Substitutions in a nanobody against a Bacillota spore coat protein

Target, a spore coat protein from Bacillota: MNQKIVNMIEAYQEDKDFFGAIKNEDINKVEKELAIKIPEQYRDFILKYGSGGICGVDIEGVEGELGSSMLQATKRYRELGLANEYIVVYDLGEYVLCMDTSDTEEDSKVYSWERTSKKPELRYDSFDDFLEDYFQEAIDNY

Starting nanobody, numbered sequentially along the chain: DVQLQESGGGLVQAGGSLRLSCAASGSIDSFYWLGWWRQAPGKEREFVARITTDGTSYLADSVKGRFTISIDSAENTLALQMNRLKPEDTAVYYCFAYNGNDYWGQGTQVTVSS

Co-folded model of the target and the binder:
Amino acid sequence: MNQKIVNMIEAYQEDKDFFGAIKNEDINKVEKELAIKIPEQYRDFILKYGSGGICGVDIEGVEGELGSSMLQATKRYRELGLANEYIVVYDLGEYVLCMDTSDTEEDSKVYSWERTSKKPELRYDSFDDFLEDYFQEAIDNY
Amino acid sequence: DVQLQESGGGLVQAGGSLRLSCAASGSIDSFYWLGWWRQAPGKEREFVARITTDGTSYLADSVKGRFTISIDSAENTLALQMNRLKPEDTAVYYCFAYNGNDYWGQGTQVTVSS
Repeated sequence: MNQKIVNMIEAYQEDKDFFGAIKNEDINKVEKELAIKIPEQYRDFILKYGSGGICGVDIEGVEGELGSSMLQATKRYRELGLANEYIVVYDLGEYVLCMDTSDTEEDSKVYSWERTSKKPELRYDSFDDFLEDYFQEAIDNY
Repeated sequence: DVQLQESGGGLVQAGGSLRLSCAASGSIDSFYWLGWWRQAPGKEREFVARITTDGTSYLADSVKGRFTISIDSAENTLALQMNRLKPEDTAVYYCFAYNGNDYWGQGTQVTVSS
């Protein structure tokens, strides 16, 4: 996770903004259930923070014994037509931000998808670029 | 350390079929899931299919209805049945397994002539 994101979190986080640190084993259970490999930058976020965000941003993730909000969101949107290689990382209602897990060599392009679309649209080259932009925008409007 | 070895590639006419196999040196049931990727010359590696060890499978849209992925636990192999092959299916096909670590085979060439 890049240092700019860490600095934004340290400056703006409030109590209960994040679930908290997660063990690799909890992430591996999600990878087994969805038959995916979680991209490295997103995995690093989950390991340190579980799920959540600052200033009203609420990133899907893993919540230890409580399960995984990312798993549940991904299953729900797969039933609505999202292709099975994608995982949902942020649910905005009108559309979701999702990541393509079928490219096991590349870390972390982020796409937007809405139910009426046939295919997700590329928005960010990495999870950290997405997270930085969304946190900065949320800070600017908070 | 797990090793994966593909077999069953070759040359086939369009409309034909091939069955790829992937043998694993360790128990295939120890993985979270396995799959097949392919790479055509000058293109990025692309997803073909994956399967959990309990038999749930996912296929890329470009191969749905033509390809089937399966596990034979008794033979300790992963298989890809490829039917109605098209020239666009020409690629090196790679077996992949995941248990928290990545394991790749060396690849097998599939060539589909028109």

All structures and changes in binding described here were predicted by a computational model, and none was measured.

Step 1. If tested together, Y32I, T52L and G100Y should come out far behind the parent, here the starting design. In the parent, Y32 in CDR1 lay against N28 and K32 on a target helix and hydrogen-bonded to N28. T52 in CDR2 rested on the target's A35, and G100 in CDR3 made no lasting contact. The variant could not be placed reliably on the target, so there were no new contacts to read. Removing an aromatic ring and adding bulk at the other sites were both plausible liabilities, but their effects could not be separated. The parent was kept.

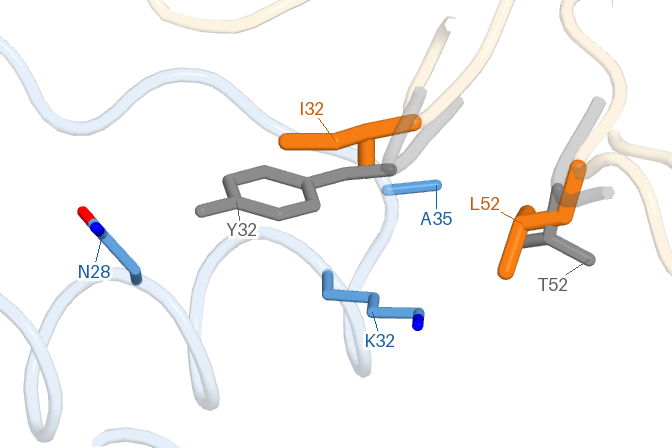
Y32I and T52L beside target N28, K32 and A35, with old side chains in gray, new ones in orange and target residues in blue. Here and below, any dashes link polar atoms that lie close in one sampled model; the text counts only contacts that most of the models share.

Step 2. For W33Y, the affinity prediction was an improvement over the parent. The CDR1 tryptophan had covered A35 and I36 in a target loop and hydrogen-bonded to the I36 backbone. Tyrosine covered the same residues without that bond. Nearby, the binder's Y32 lost its hydrogen bond to N28 and came to lie against the target's E31, while the binder's Y58 drew away from A35. The smaller ring may have let CDR1 settle more comfortably along the helix, although the contacts alone did not account for the gain. W33Y was carried forward.

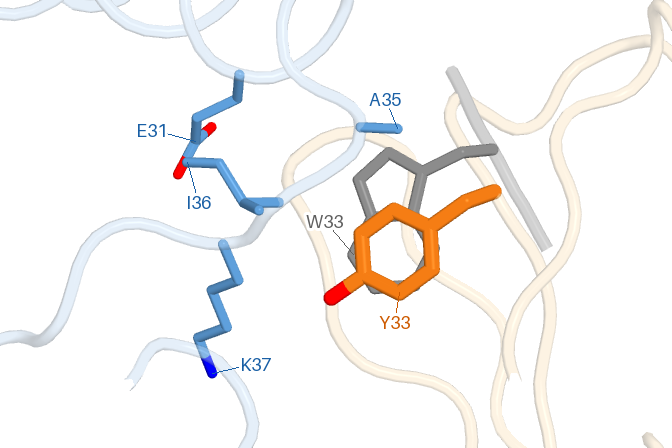
W33Y with target residues E31, A35, I36 and K37.

Step 3. Bearing Y98F, the binder was predicted to bind the target much less strongly. Y98 in CDR3 lay against the target's E31 and K37 and hydrogen-bonded to E31. Phenylalanine kept the ring contacts and also reached I36, but it had no hydroxyl to offer the glutamate, and the binder's Y32 lost touch with N28. Since the substitution removed only that hydroxyl, the bond to E31 was probably important, and extra nonpolar contact was a poor replacement. Y98 stayed.

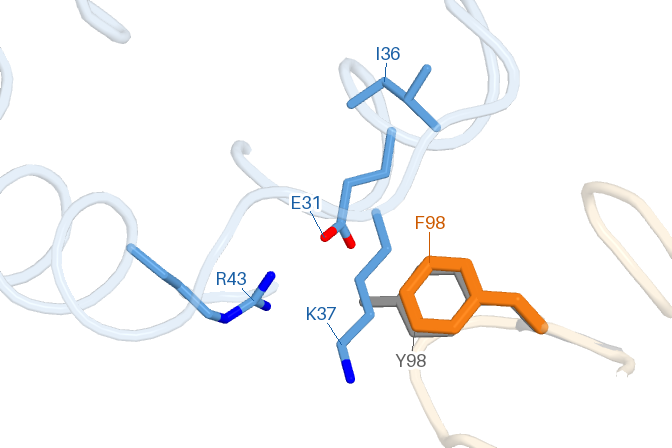
Y98F with target residues E31, I36, K37 and R43.

Step 4. Following Y32S, predicted binding was greatly reduced. The parent's tyrosine spread across N28, E31 and K32 of the target helix, whereas the serine variant had no dependable modelled placement. These target residues are polar, but the carbon stretches of glutamate and lysine can make a good seat for a ring. Serine retained a hydroxyl and was presumably far too short to cover that surface. The substitution was dropped.

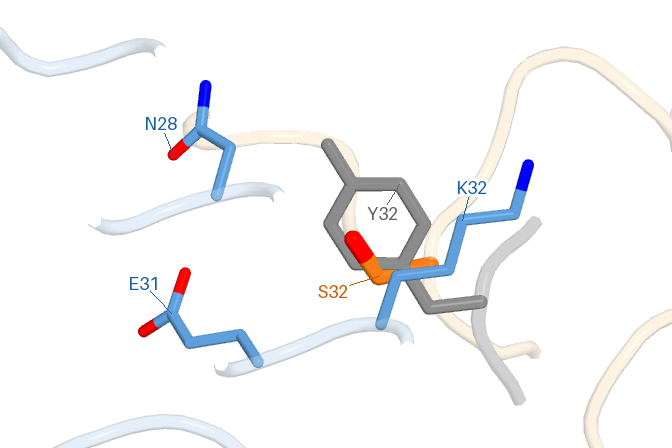
Y32S with target residues N28, E31 and K32.

Step 5. The combination of Y32S, Y33L and Y58R would be expected to fall well short of the parent. It replaced the tyrosines that sat on the target helix, on A35 and I36, and, from CDR2, on the target's N84. The model found no convincing arrangement for the complex. Y32S had been enough to do that by itself, so the step said little about leucine at 33 or arginine at 58. None of the three was retained.

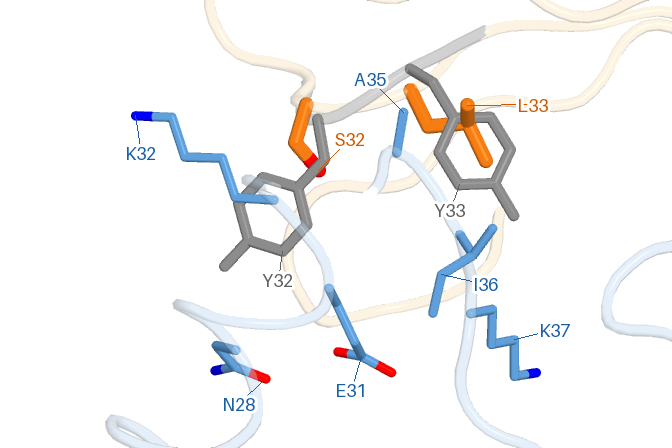
Y32S and Y33L, with the variant laid onto the earlier design's pose, beside target N28, E31, K32, A35, I36 and K37.

Step 6. With Y32L, computed affinity declined sharply from the parent. Leucine offered much more nonpolar surface than serine, yet the tyrosine's contacts with target N28, E31 and K32 again gave way to an uncertain placement. Hydrophobicity alone therefore seemed insufficient at this position. A flat ring probably suited the helix surface better than a branched aliphatic chain. Y32 remained in place.

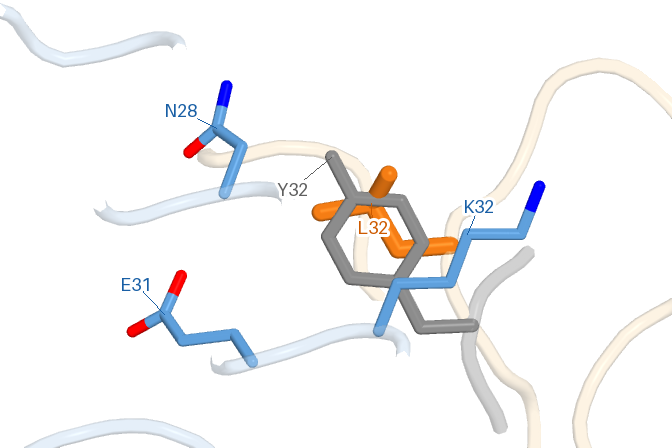
Y32L with target residues N28, E31 and K32.

Step 7. Carrying G100N, the binder was modelled as binding less strongly. The CDR3 glycine had only grazed the target's N28. Asparagine pressed against N28 and hydrogen-bonded to both it and E31, while the binder's Y32 lost its own contact with N28. The new side chain may have competed with Y32 for that part of the helix, or the loop may have needed the backbone freedom of glycine. In either case, added hydrogen bonds did not make a better design, and glycine was kept.

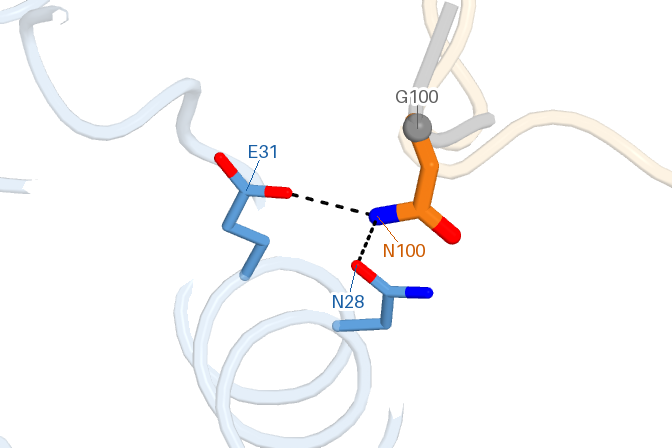
G100N with target residues N28 and E31.

Step 8. After Y32I, Y33W and T52S, predicted binding was much weaker, although the modelled interface looked well populated. Isoleucine touched the same helix residues as Y32 had. The restored tryptophan lay against target A35, I36 and K37 and regained its bond to the I36 backbone. Serine, replacing a threonine that only brushed A35, contacted A35 and the target's K32 and hydrogen-bonded to the K32 backbone. The binder's Y58 also reached L34 and A35 and hydrogen-bonded to the target's R78. These contacts did not explain the loss. It was consistent with the earlier preferences for a ring at 32 and tyrosine at 33, but no single substitution could be blamed. The parent stood.

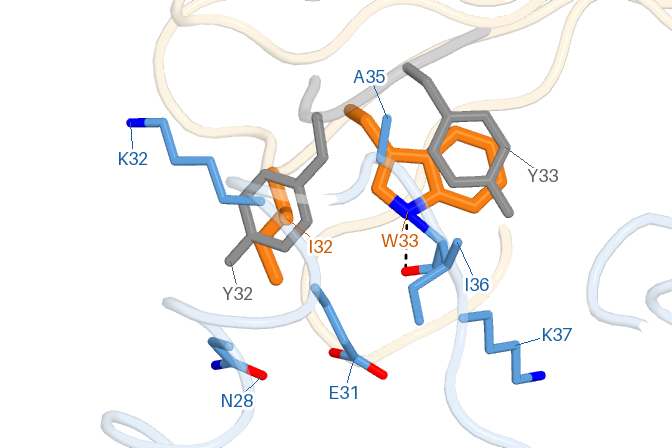
Y33W and Y32I with target residues N28, E31, K32, A35, I36 and K37.

Step 9. Put to the test, Y58F should come out about level with the parent. Phenylalanine rested on the target's N84 just as tyrosine had. The same chemical change had been costly at binder position 98, where the hydroxyl had a hydrogen-bonding partner. Here it had none on the target in the parent, which probably made it dispensable. With no clear advantage, the substitution was not carried forward.

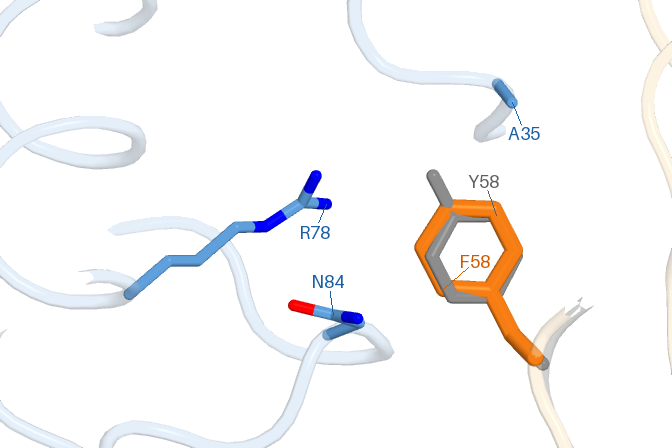
Y58F with target residues A35, R78 and N84.

Step 10. For D102Q, the model indicated a steep decline in affinity. D102 in the binder's CDR3 lay against the target's K37 and formed a salt bridge with it. Glutamine is longer and can still hydrogen-bond, but it is uncharged, and the variant could not be positioned with any certainty. The likeliest reading was that the charge pair helped fix CDR3 against the target loop. The aspartate was retained.

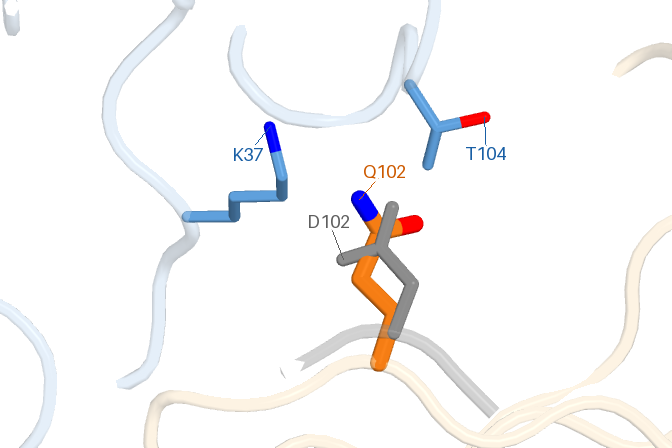
D102Q with target residues K37 and T104.

Step 11. With D102T, the binder was expected to hold the target far less tightly. Threonine is closer to aspartate in length, but it could not replace the salt bridge to the target's K37 either, and again no reliable complex emerged. A long and a short neutral side chain had now fared alike, which pointed to the missing negative charge more than to size. The parent was unchanged.

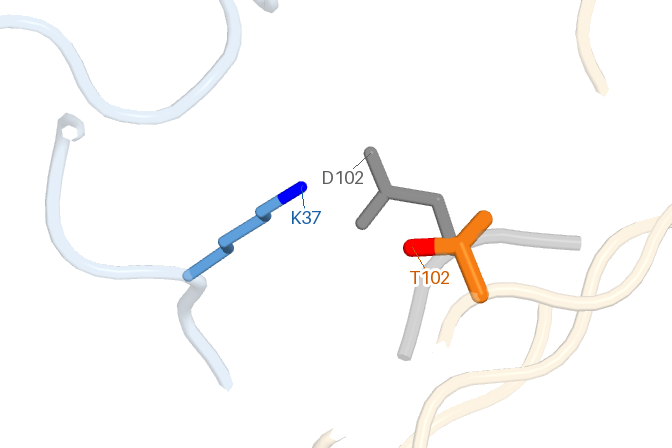
D102T with target residue K37.

Step 12. Following Y32W, Y33F and D102Y, computed binding dropped heavily. The first two kept aromatic rings at the CDR1 positions that had faced the target helix and A35 and I36, while the third removed the acidic partner of the target's K37. The model did not settle on a trustworthy placement. Given the previous two steps, losing D102 could have been sufficient, so the merits of tryptophan at 32 and phenylalanine at 33 remained open. All three were set aside.

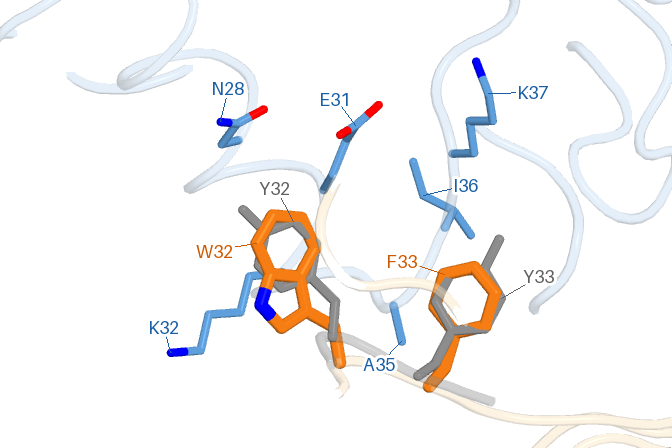
Y32W and Y33F with target residues N28, E31, K32, A35, I36 and K37.

Step 13. If assayed, R50K should come out ahead of the parent. R50 in CDR2 hydrogen-bonded to the target backbone at A35 and N84, but it also brought its positive charge close to the target's R78. Lysine kept the bond to A35, gave up the one to N84, and no longer sat close to R78. Because both side chains are positive, the benefit probably came from where the charge was placed, with reduced repulsion outweighing the lost bond. R50K joined W33Y in the parent.

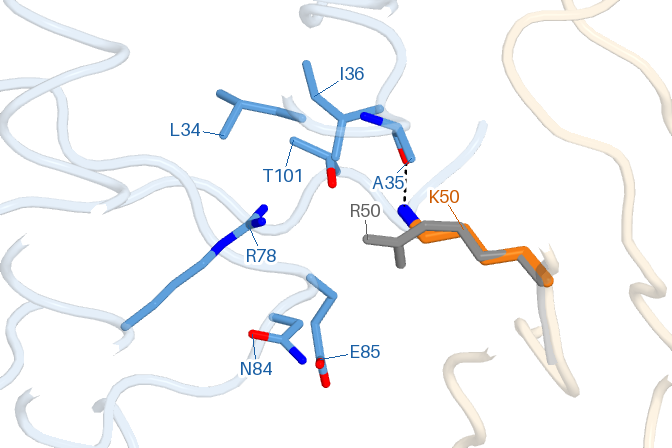
R50K with target residues L34, A35, I36, R78, N84, E85 and T101.

Step 14. For T52Q, predicted affinity showed no real departure from the parent. Threonine had made only glancing contact with the target's A35. The longer glutamine lay properly against it and hydrogen-bonded to the backbone of the target's K32. The cost of ordering and desolvating a flexible polar side chain may have cancelled what those contacts offered. Threonine was kept at this step.

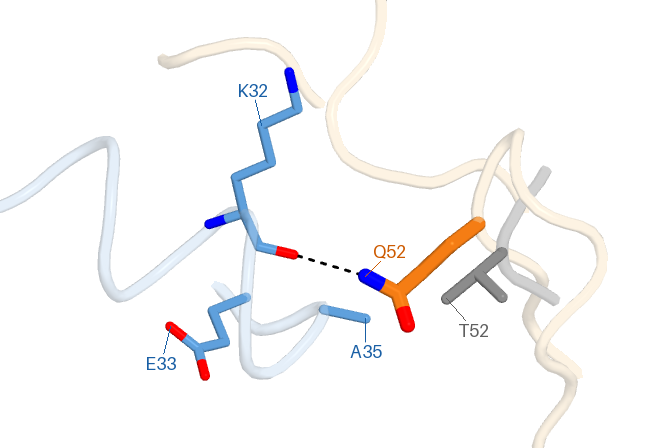
T52Q with target residues K32, E33 and A35.

Step 15. Bearing Y98W, the binder was predicted to bind far more weakly. The tyrosine had fitted against target E31 and K37, and the tryptophan variant gave no credible binding arrangement. An indole can donate a hydrogen bond, but it is bulkier and presents its donor in a different place. Taken with Y98F, this suggested that the site needed both tyrosine's shape and its hydroxyl directed at E31. Y98 was retained.

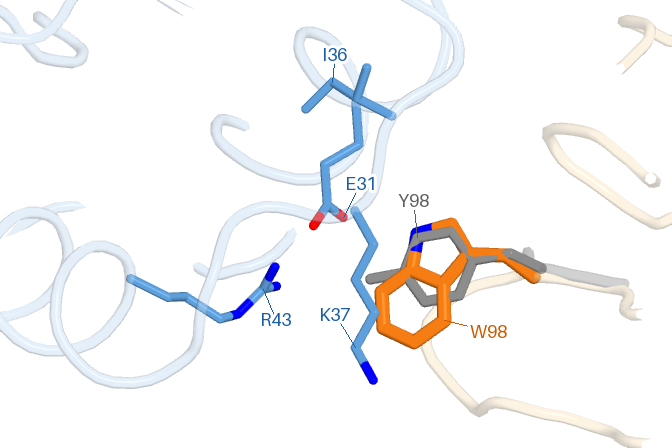
Y98W with target residues E31, I36, K37 and R43.

Step 16. Following Y32F, T52Q and F96Y, predicted binding was enhanced. Phenylalanine covered target N28, E31 and K32 as tyrosine had, in keeping with the ring being the useful part at 32. Glutamine again lay on A35 and bonded to the target's K32 backbone. At the base of CDR3, F96 had made no persistent contact, and tyrosine just brushed the target's K37. Since T52Q alone had made little difference, the gain presumably involved Y32F, F96Y or the combination, but the contacts did not reveal which. All three were carried forward.

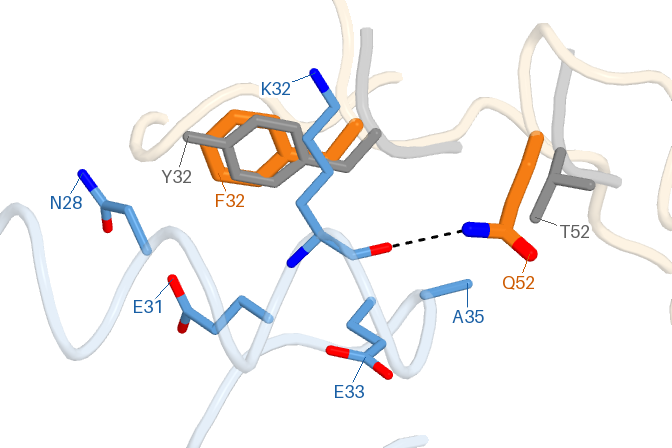
Y32F and T52Q with target residues N28, E31, K32, E33 and A35.

The best design overall came from step 16 and carried Y32F, W33Y, R50K, T52Q and F96Y. It was predicted to bind far better than the starting nanobody, through a confidently modelled interface.

Final nanobody: DVQLQESGGGLVQAGGSLRLSCAASGSIDSFFYLGWWRQAPGKEREFVAKIQTDGTSYLADSVKGRFTISIDSAENTLALQMNRLKPEDTAVYYCYAYNGNDYWGQGTQVTVSS

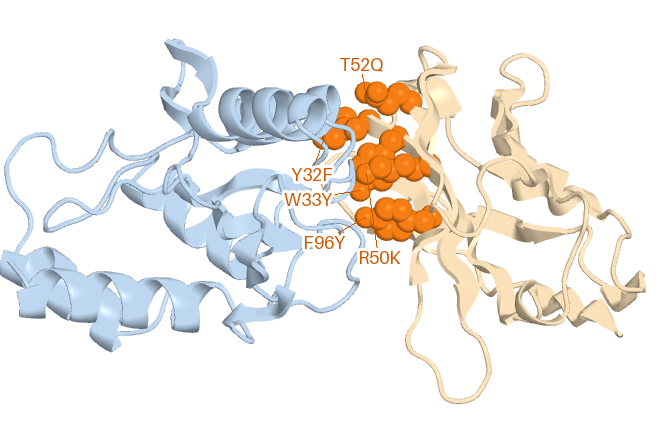
The whole final complex, with the target in pale blue, the binder in pale orange and the side chains that differ from the start as orange spheres.

The predictions favored a binder that covered the target's helix from N28 to K32 and the following loop from A35 to K37. The clearest requirements were in CDR3: tyrosine at binder position 98 to hydrogen-bond to E31, and a negative charge at 102, supplied by aspartate, to pair with K37. In CDR1, position 32 did best with phenylalanine or tyrosine across the helix. Position 33 preferred tyrosine to tryptophan over A35 and I36, and in the final model that tyrosine also bonded to the target's K37 backbone.

In CDR2, the predictions favored lysine over arginine at 50, bonding to the A35 backbone while staying clear of the target's R78. Position 52 accepted threonine or glutamine, and 58 accepted tyrosine or phenylalanine against N84. The binder's framework residues W37, F47 and W104 met the target loop at S102 and T104, and its E44 sat near the like-charged target E105, but none of these was varied. The changes to avoid, on these predictions, were small or aliphatic side chains at binder position 32, phenylalanine or tryptophan at 98, a neutral residue at 102, and asparagine in place of G100, despite the hydrogen bonds it added.